A site made largely of loop, where prolines and other nonpolar side chains alternate with polar and charged ones, poses a mixed chemical problem: a binder has to cover greasy surface without stranding groups that need hydrogen bonds. The tail terminator from Corynebacterium presented such a site, bordered by one face of a helix.

Target sequence: MNGVAAQAVAVQAIQEALAVPASTRFPPKQMRPREFVVVSRIGGGADDWALKTPRFLIECYGLSESDAERLADRVWETWSALRAPAPISSGYADNNLTRYDNPDTEHVRFQFTGGLRLRR

Starting minibinder, 80 residues: SSEEEERRELKRRLRRFFREHIDEGRELLKWFLENVKGMDLEAAGYPDFDNMSAEEIIRLLEKYIDEVLRFFRDWLRDNQ

The predicted pose of the binder on its target:
């Protein structure tokens, strides 16, 4: 019973809902968009026969504090409301946004953690 | 329309970037396929991606060009 790559599902859900660049790794320095989202798996609950429960760090980047926060608010709301497409059953956020800059970039970062419930 | 015209211009810039900077283009396309599309390159039929010719890389870019453009639109506007 092979699962779908959970990070790819999360990335595609964000891209489809918000039309914002999203990826599982930080974009190359020379080619970074003004705004983008990085989603990385950080764990999850126990899987059972019906569901996978992966958890993610969701990092939202913008070139100013206001742009990054506005993007992050949209992502947080969208993520918390996810109910489709398959295999996504639901999305949830563990917390609200935290500003936490990444020293390797000039972008401002707001982030949260959250999860998906994925049908097997 | 002006949106369609801009899309054509940005694709032209993207193709030019690949033609003029193929090593950087190859790395960009690899990164995109792996980290945006979630592709396992070996399983998808590209086990020797790093050694693909410029012609092969450009043909592969054309298959994904709309999605690559969508991701890098702002970068292309600002830097190309």
């Amino acid at each position: 019973m092979n699962g779908v790559a959970a990070q790819a599902v999360a990335v595609q859900a964000i891209q489809e809902a918000l039309a914002v660049p999203a990826s599982t790794r930080f974009p190359p320095k020379q080619m970074r968009p003004r705004e983008f989202v990085v989603v990385s798996r950080i764990g999850g609950g126990a899987d059972d026969w019906a569901l996978k429960t992966p958890r993610f760090l969701i990092e939202c980047y913008g070139l100013s504090e206001s742009d990054a926060e506005r993007l992050a608010d949209r992502v947080w709301e969208t993520w918390s409301a996810l109910r489709a497409p398959a295999p996504i059953s639901s999305g949830y956020a563990d917390n609200n946004l935290t500003r936490y800059d990444n020293p390797d970039t000039e972008h401002v970062r707001f982030q949260f953690t959250g999860g998906l419930r994925l049908r097997r | 329309s002006s949106e369609e015209e801009e899309r054509r211009e940005l694709k032209r810039r993207l193709r030019r970037f690949f033609r003029e900077h193929i090593d950087e283009g190859r790395e960009l396309l690899k990164w995109f396929l792996e980290n945006v599309k979630g592709m396992d390159l070996e399983a998808a039929g590209y086990p020797d991606f790093d050694n693909m010719s410029a012609e092969e890389i450009i043909r592969l870019l054309e298959k994904y060009i709309d999605e690559v453009l969508r991701f890098f639109r702002d970068w292309l506007r600002d830097n190309q």

Every structure and binding outcome here was computed rather than measured.

The starting design met the target mainly through its second and third helices. Each candidate was made from, and compared with, the best design so far, called the baseline.

## Candidate 1

The way I see it, Trp31→Met/Val36→Ile/Phe72→Ile/Asp78→Gln was a large predicted loss for binding. On binder helix 2, Trp31 had covered target Ser23, Phe26, Pro27 and Pro28 and hydrogen-bonded to the Phe26 backbone, while Val36 met Ser23. On helix 3, Phe72 had touched target Met31, and Asp78 had paired with target Arg34. The candidate could not be placed reliably, so the damage could not be traced.

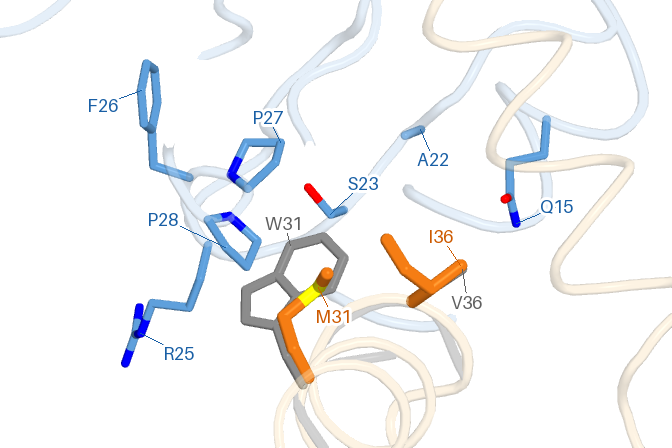
Trp31→Met/Val36→Ile overlaid on the baseline pose near target Ser23, Phe26 and Pro28, with old side chains gray, new ones orange and target residues blue. Dashes in these pictures mark polar contacts in a single prediction; the text follows the consensus of the predictions, so the two can differ.

## Candidate 2

Think of Val36→Thr/Gly38→Phe/Phe71→Met/Trp75→Val as a steep downgrade to predicted binding. On binder helix 3, Phe71 had rested against target Pro21, Ala22, Ser23 and Pro33, and Trp75 had engaged target Gln30 and Met31. The binder's loop residue Gly38 had only grazed target Ala8. Losing both aromatic rings may have removed too much packing surface, but no dependable pose emerged to check this.

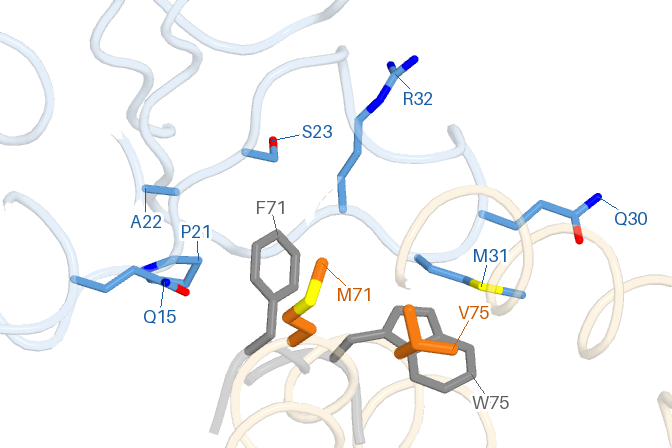
Phe71→Met/Trp75→Val overlaid on the baseline pose near target Pro21, Gln30 and Met31.

## Candidate 3

For binding to the target, Phe71→Lys/Phe72→Asp was predicted to be detrimental. The binder shifted, leaving its Lys71 only brushing target Gln15 and Pro21, and its Asp72 scarcely reaching target Pro33. New contacts from helix 2 to target Gln30 and Met31 did not compensate. Charged groups are costly to strip of water, which probably made them poor replacements against proline and methionine.

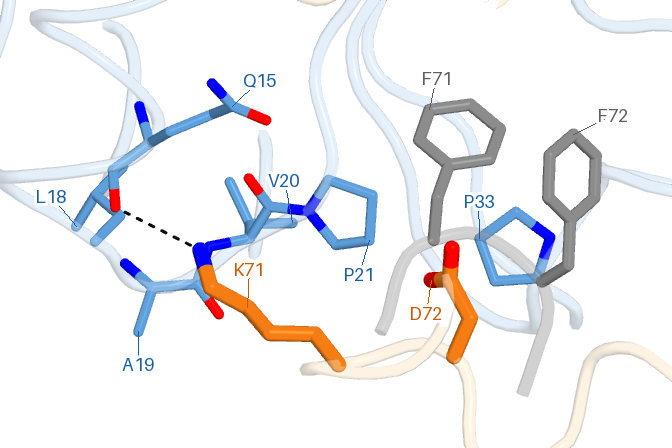
Phe71→Lys/Phe72→Asp near target Gln15, Pro21 and Pro33, with the old binder overlaid on the new pose.

## Candidate 4

The Trp75→Met/Asp78→Trp change seemed to help modelled binding. On helix 3, Met75 lay against target Gln30, giving up tryptophan's backbone hydrogen bond there and its packing on target Met31. Trp78 found no lasting contact to replace the salt bridge with target Arg34.

The benefit may have arisen on helix 2, where binder Glu24 gained a hydrogen bond to target Gln30 and binder Leu28 spread onto target Pro28 and Gln30, although binder Trp31 lost its hydrogen bond. This candidate became the baseline.

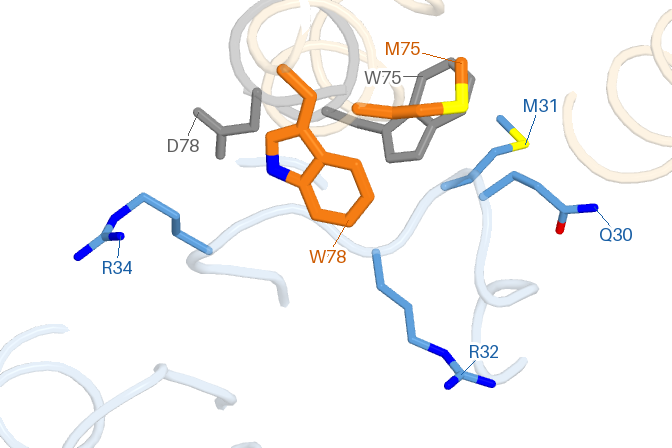
Trp75→Met/Asp78→Trp beside target Gln30, Met31 and Arg34.

## Candidate 5

Ala43→Tyr/Arg70→Asp/Phe71→Val/Met75→Leu gave what was predicted to be a much poorer binder than the baseline. The binder's loop residue Ala43 had made no stable contact and its Arg70 only faint ones, whereas Phe71 and Met75 had both packed against the target loop. Shrinking Phe71 to valine was a plausible cause, though the new pose was too uncertain to confirm it.

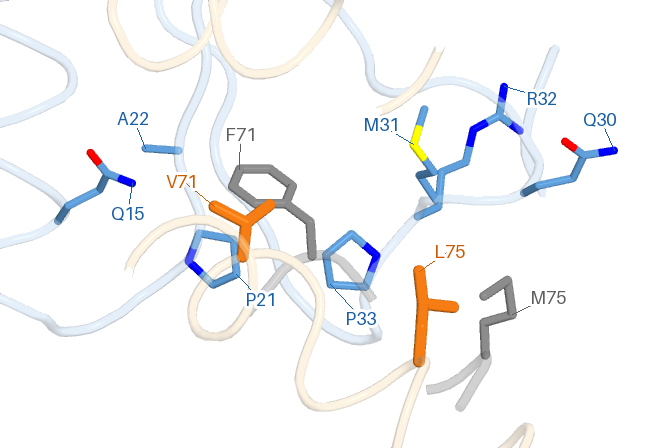
Phe71→Val/Met75→Leu beside target Pro21, Gln30 and Met31.

## Candidate 6

As I read the prediction, Glu34→Asp/Lys37→Tyr/Phe71→Pro/Asp74→Glu was a heavy loss for binding. On helix 2, Glu34 had skimmed target Thr24 and Lys37 had hydrogen-bonded to target Gln12. On helix 3, Asp74 had bonded to the backbone of target Arg34. No convincing complex resulted. Proline lacks a backbone NH, so it may have distorted helix 3 besides removing the ring at position 71.

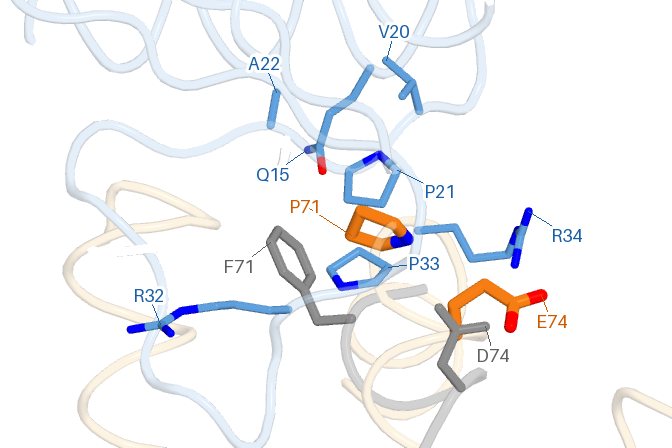
Phe71→Pro/Asp74→Glu overlaid on the baseline pose near target Pro21, Pro33 and Arg34.

## Candidate 7

Think of Val36→Ile/Glu67→Gln as a major downgrade to computed binding. Val36 on helix 2 had sat against target Ser23, with its backbone bonded to target Gln12, while Glu67 on helix 3 had hardly reached target Gln12 and Gln15. These conservative mutations left no trustworthy pose. Position 36 may demand a precise shape, but the contacts did not explain so large an effect.

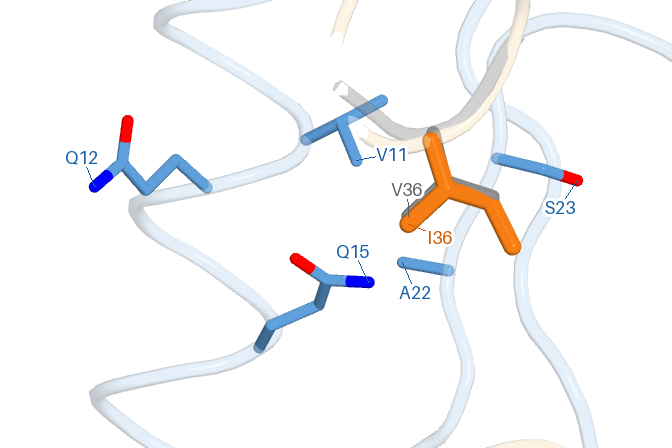
Val36→Ile beside target Gln12, Gln15 and Ser23.

## Candidate 8

For binding to the target, Phe71→Leu/Asp74→Gln was computed to be highly detrimental. These helix 3 positions had covered target Pro21 through Ser23, Met31, Pro33 and Arg34, and the candidate had no clear placement. Leucine is greasy but lacks a flat ring, so hydrophobicity alone may not suffice at position 71. Removing the negative charge beside target Arg34 could also have contributed.

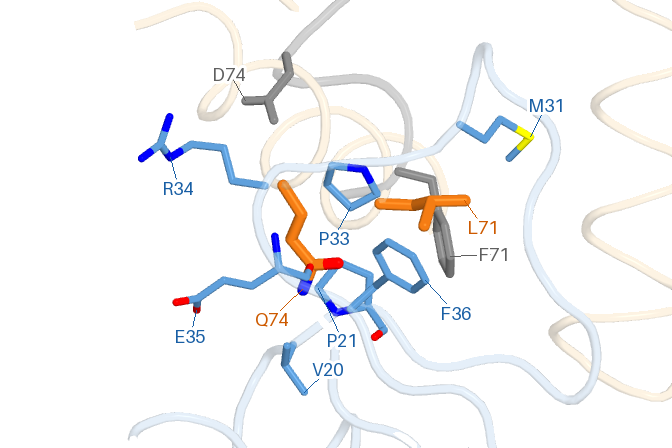
Phe71→Leu/Asp74→Gln overlaid on the baseline pose near target Pro21, Met31 and Arg34.

## Candidate 9

The Glu34→Tyr/Asn35→Asp/Ala43→Gln/Phe72→Gln change seemed to hurt predicted binding. Locally, the contacts looked attractive. On helix 2, Tyr34 reached target Val4, and Asp35 kept hydrogen bonding to target Thr24 while adding a salt bridge to target Arg25. Binder Gln72 bonded to the backbone of target Met31, and binder Gln43 stayed uninvolved.

However, the pose moved, and binder Glu24 and Leu28 lost their hold on target Gln30. The new contacts apparently did not repay those losses.

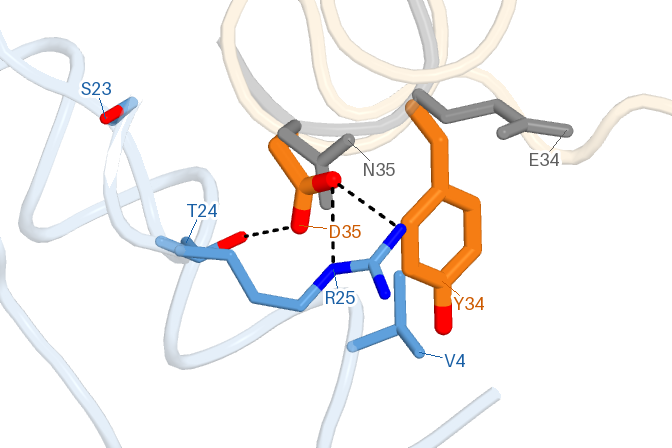
Glu34→Tyr/Asn35→Asp beside target Val4, Thr24 and Arg25.

## Candidate 10

With Glu24→Asn/Asn35→Thr, the design was expected to be a far poorer binder than the baseline. Both sites lay on helix 2. The shorter Asn24 no longer held target Gln30. Thr35 kept the backbone-to-backbone bond with target Thr24 and the packing on target Arg25, but lost a further bond to Thr24. A new salt bridge from binder Glu34 to target Arg25 did not rescue the candidate.

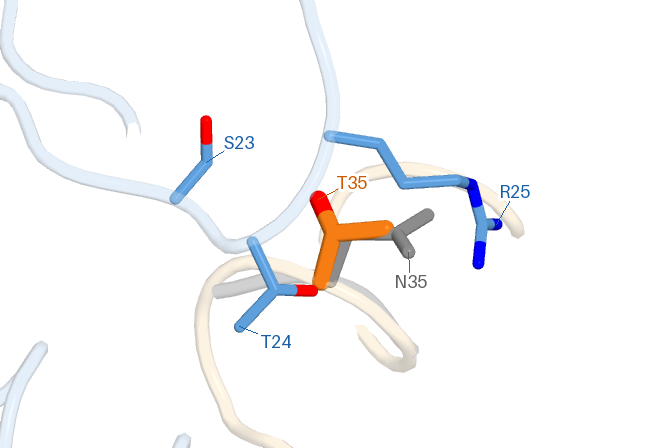
Asn35→Thr beside target Ser23, Thr24 and Arg25.

## Candidate 11

The way I see it, Trp31→Leu/Met39→Thr was a severe loss for modelled binding. Binder Trp31 had spanned target Ser23, Phe26, Pro27, Pro28 and Met31, whereas Met39, in a binder loop, had no persistent partner. The candidate's placement was unresolved, but the likelier cause was that leucine could not cover the surface that tryptophan's broad ring had.

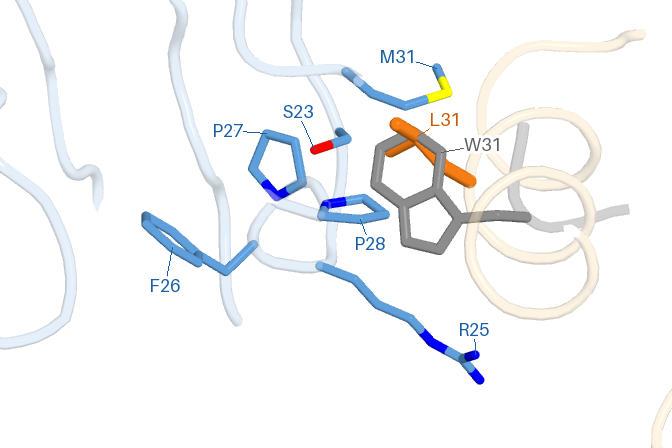
Trp31→Leu beside target Phe26, Pro27, Pro28 and Met31.

## Candidate 12

Think of Trp31→Tyr/Val36→Ser/Met39→Thr/Asp74→Trp as a sharp downgrade to expected binding. The mutations shrank the helix 2 side chains lying on target Ser23 and put a bulky ring where binder Asp74 had met target Pro33 and Arg34. No reliable pose was found. Keeping position 31 aromatic was not enough in this combination, though tyrosine was not tested alone.

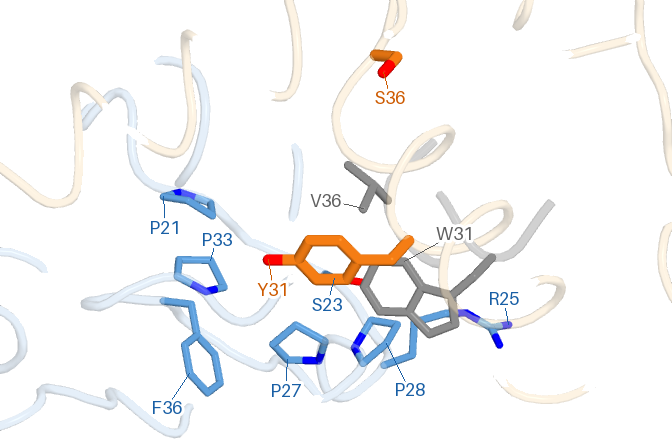
Trp31→Tyr/Val36→Ser beside target Ser23, Pro27 and Pro28.

## Candidate 13

For binding to the target, Glu24→Leu/Lys37→Asn was predicted to be strongly detrimental. Both helix 2 positions lost their hydrogen bonds: Leu24 merely brushed target Gln30, and Asn37 left target Gln12 for a faint touch on target Ala8. As in candidate 10, binder Leu28 came off target Gln30, and binder Trp31 and Phe71 came off target Met31. This recurrence suggested that Glu24 helped align the nearby packing.

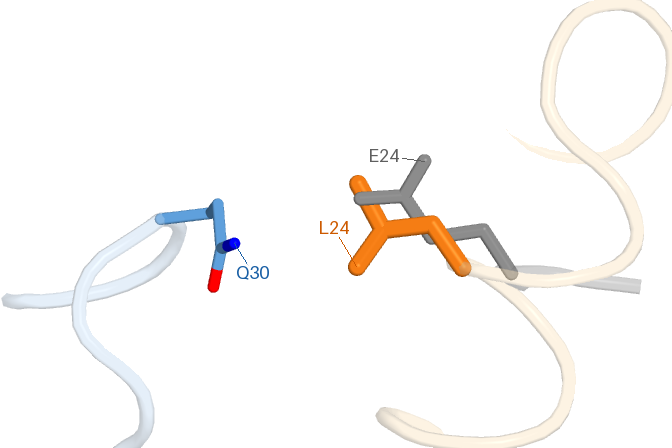
Glu24→Leu beside target Gln30.

## Candidate 14

The Leu28→Ala/Arg70→Met change seemed to help computed binding. On helix 3, Arg70 had only skirted the target, whereas Met70 settled onto target Ala19, Val20 and Pro21, a nonpolar stretch suited to a flexible, uncharged side chain. On helix 2, Ala28 retained target Met31 but gave up target Pro28 and Gln30. The contacts pointed toward Met70, although neither mutation was isolated. Both were carried into the new baseline.

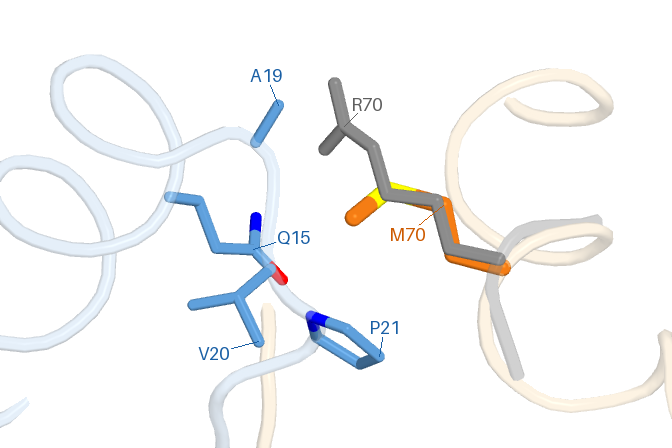
Arg70→Met beside target Ala19, Val20 and Pro21.

## Candidate 15

Glu9→Arg/Ala28→Leu/Phe72→Met/Met75→Trp gave a design predicted to bind better than the baseline. The binder's restored Leu28 regained target Pro28 and Gln30, and its restored Trp75 pressed on Gln30, which Met75 had by then only grazed. Binder Met72 kept phenylalanine's contacts with target Gln30 and Met31, while Arg9 on helix 1 had no regular partner.

Fuller packing around target Gln30 may have outweighed binder Met70's retreat from target Ala19 and Val20, and binder Phe71's from target Ser23. This candidate became the baseline.

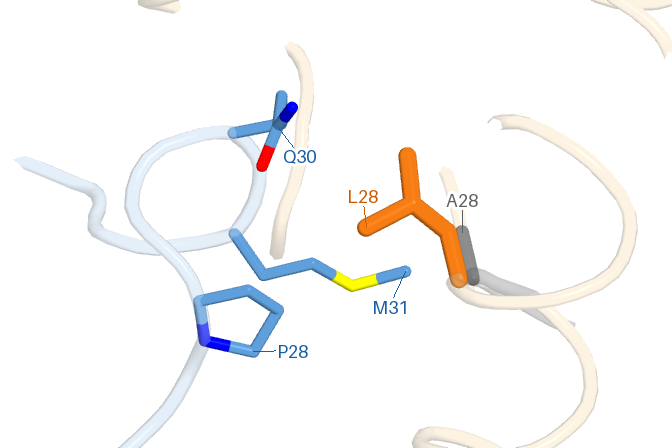
Ala28→Leu beside target Pro28, Gln30 and Met31.

## Candidate 16

To my eye, Lys37→Leu/Asp74→Glu was a non-event for predicted binding. Binder Lys37 had only a marginal touch on target Ala8 and Gln12 in this baseline, so leucine probably forfeited little. Binder Glu74 exchanged a hydrogen bond to the backbone of target Arg34 for packing and a salt bridge with that residue, apparently an even trade. The baseline was kept.

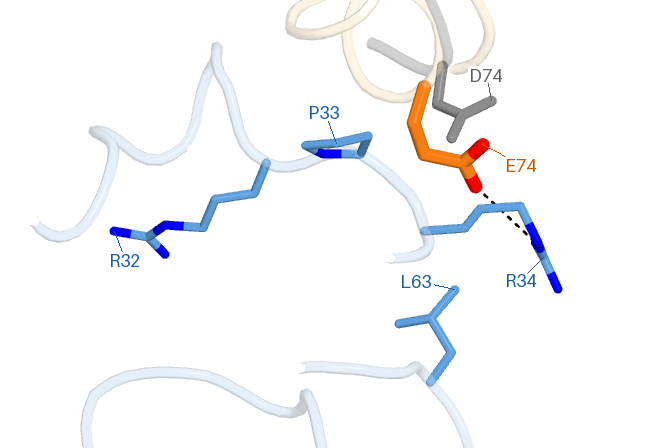
Asp74→Glu beside target Arg32, Pro33 and Arg34.

## Candidate 17

Think of Leu28→Met/Phe71→Val as a large downgrade to modelled binding. Binder Met28 kept target Gln30 and Met31 but missed target Pro28. Binder Val71 still reached Met31 but left target Pro21 and Ala22, and binder Met70 and Glu67 lost target Pro21 and Gln15, respectively. The ring at position 71 may therefore have helped seat this part of helix 3.

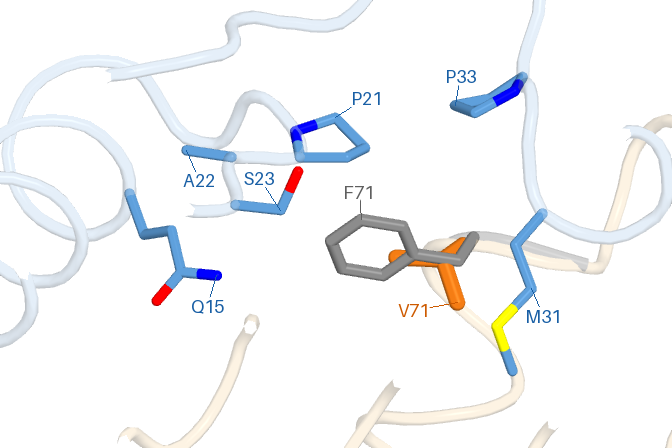
Phe71→Val beside target Pro21, Ala22 and Met31.

## Candidate 18

For binding to the target, Glu24→Asp/Glu34→Leu/Met72→His/Asp74→Lys was computed to be very detrimental. On helix 2, Asp24 kept the charge but lost target Gln30, probably for lack of reach, while Leu34 stayed at the edge of target Thr24. On helix 3, His72 added a bond to the Gln30 backbone, and Lys74 left target Arg34 to lie on target Pro33 and pair with target Glu106. These additions did not offset the losses.

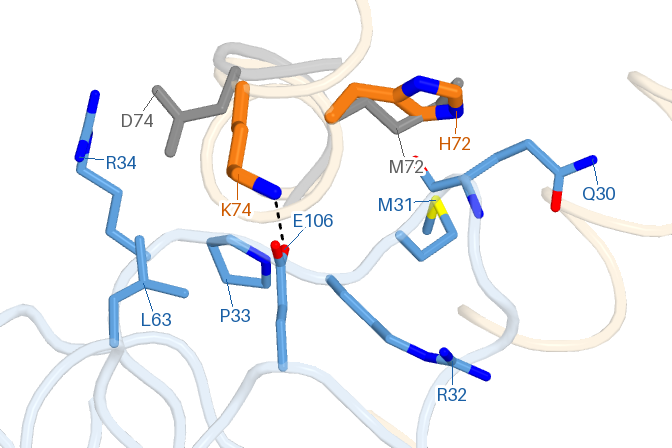
Met72→His/Asp74→Lys beside target Gln30, Pro33 and Glu106.

## What the predictions favor

Candidate 15 was the best design overall, with far better predicted binding than the start and a confidently modelled interface. Its net mutations were Glu9→Arg/Arg70→Met/Phe72→Met/Asp78→Trp.

Final sequence: SSEEEERRRLKRRLRRFFREHIDEGRELLKWFLENVKGMDLEAAGYPDFDNMSAEEIIRLLEKYIDEVLMFMRDWLRWNQ

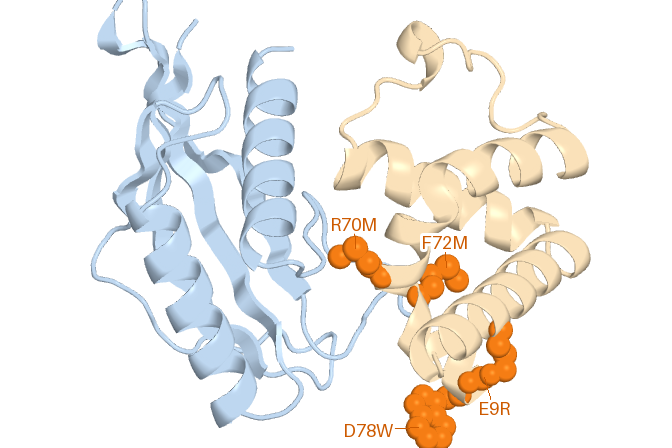
The final complex, with the target pale blue, the binder pale orange and the side chains that differ from the start as orange spheres.

Because mutations came in groups, the preferences at single positions are inferences. The predictions favor broad aromatic side chains against the target's prolines: binder Trp31 over Pro27 and Pro28, and binder Phe71 over Pro21. Every candidate that replaced either fared worse. Around target Gln30 and Met31, they favor nonpolar packing from binder Leu28, Met72 and Trp75, although these positions allowed some variation. Beside target Pro21, they lean toward methionine over arginine at binder position 70.

The favored polar contacts join binder Glu24 to target Gln30, binder Asn35 to target Thr24, binder Glu67 to target Gln15, and an acidic side chain at binder position 74 to target Arg34. The predictions argue against shrinking the rings at 31 and 71, shortening Glu24 or making it nonpolar, putting polar or charged groups at 71 and 72, and replacing binder Val36 against target Ser23, even with a close relative.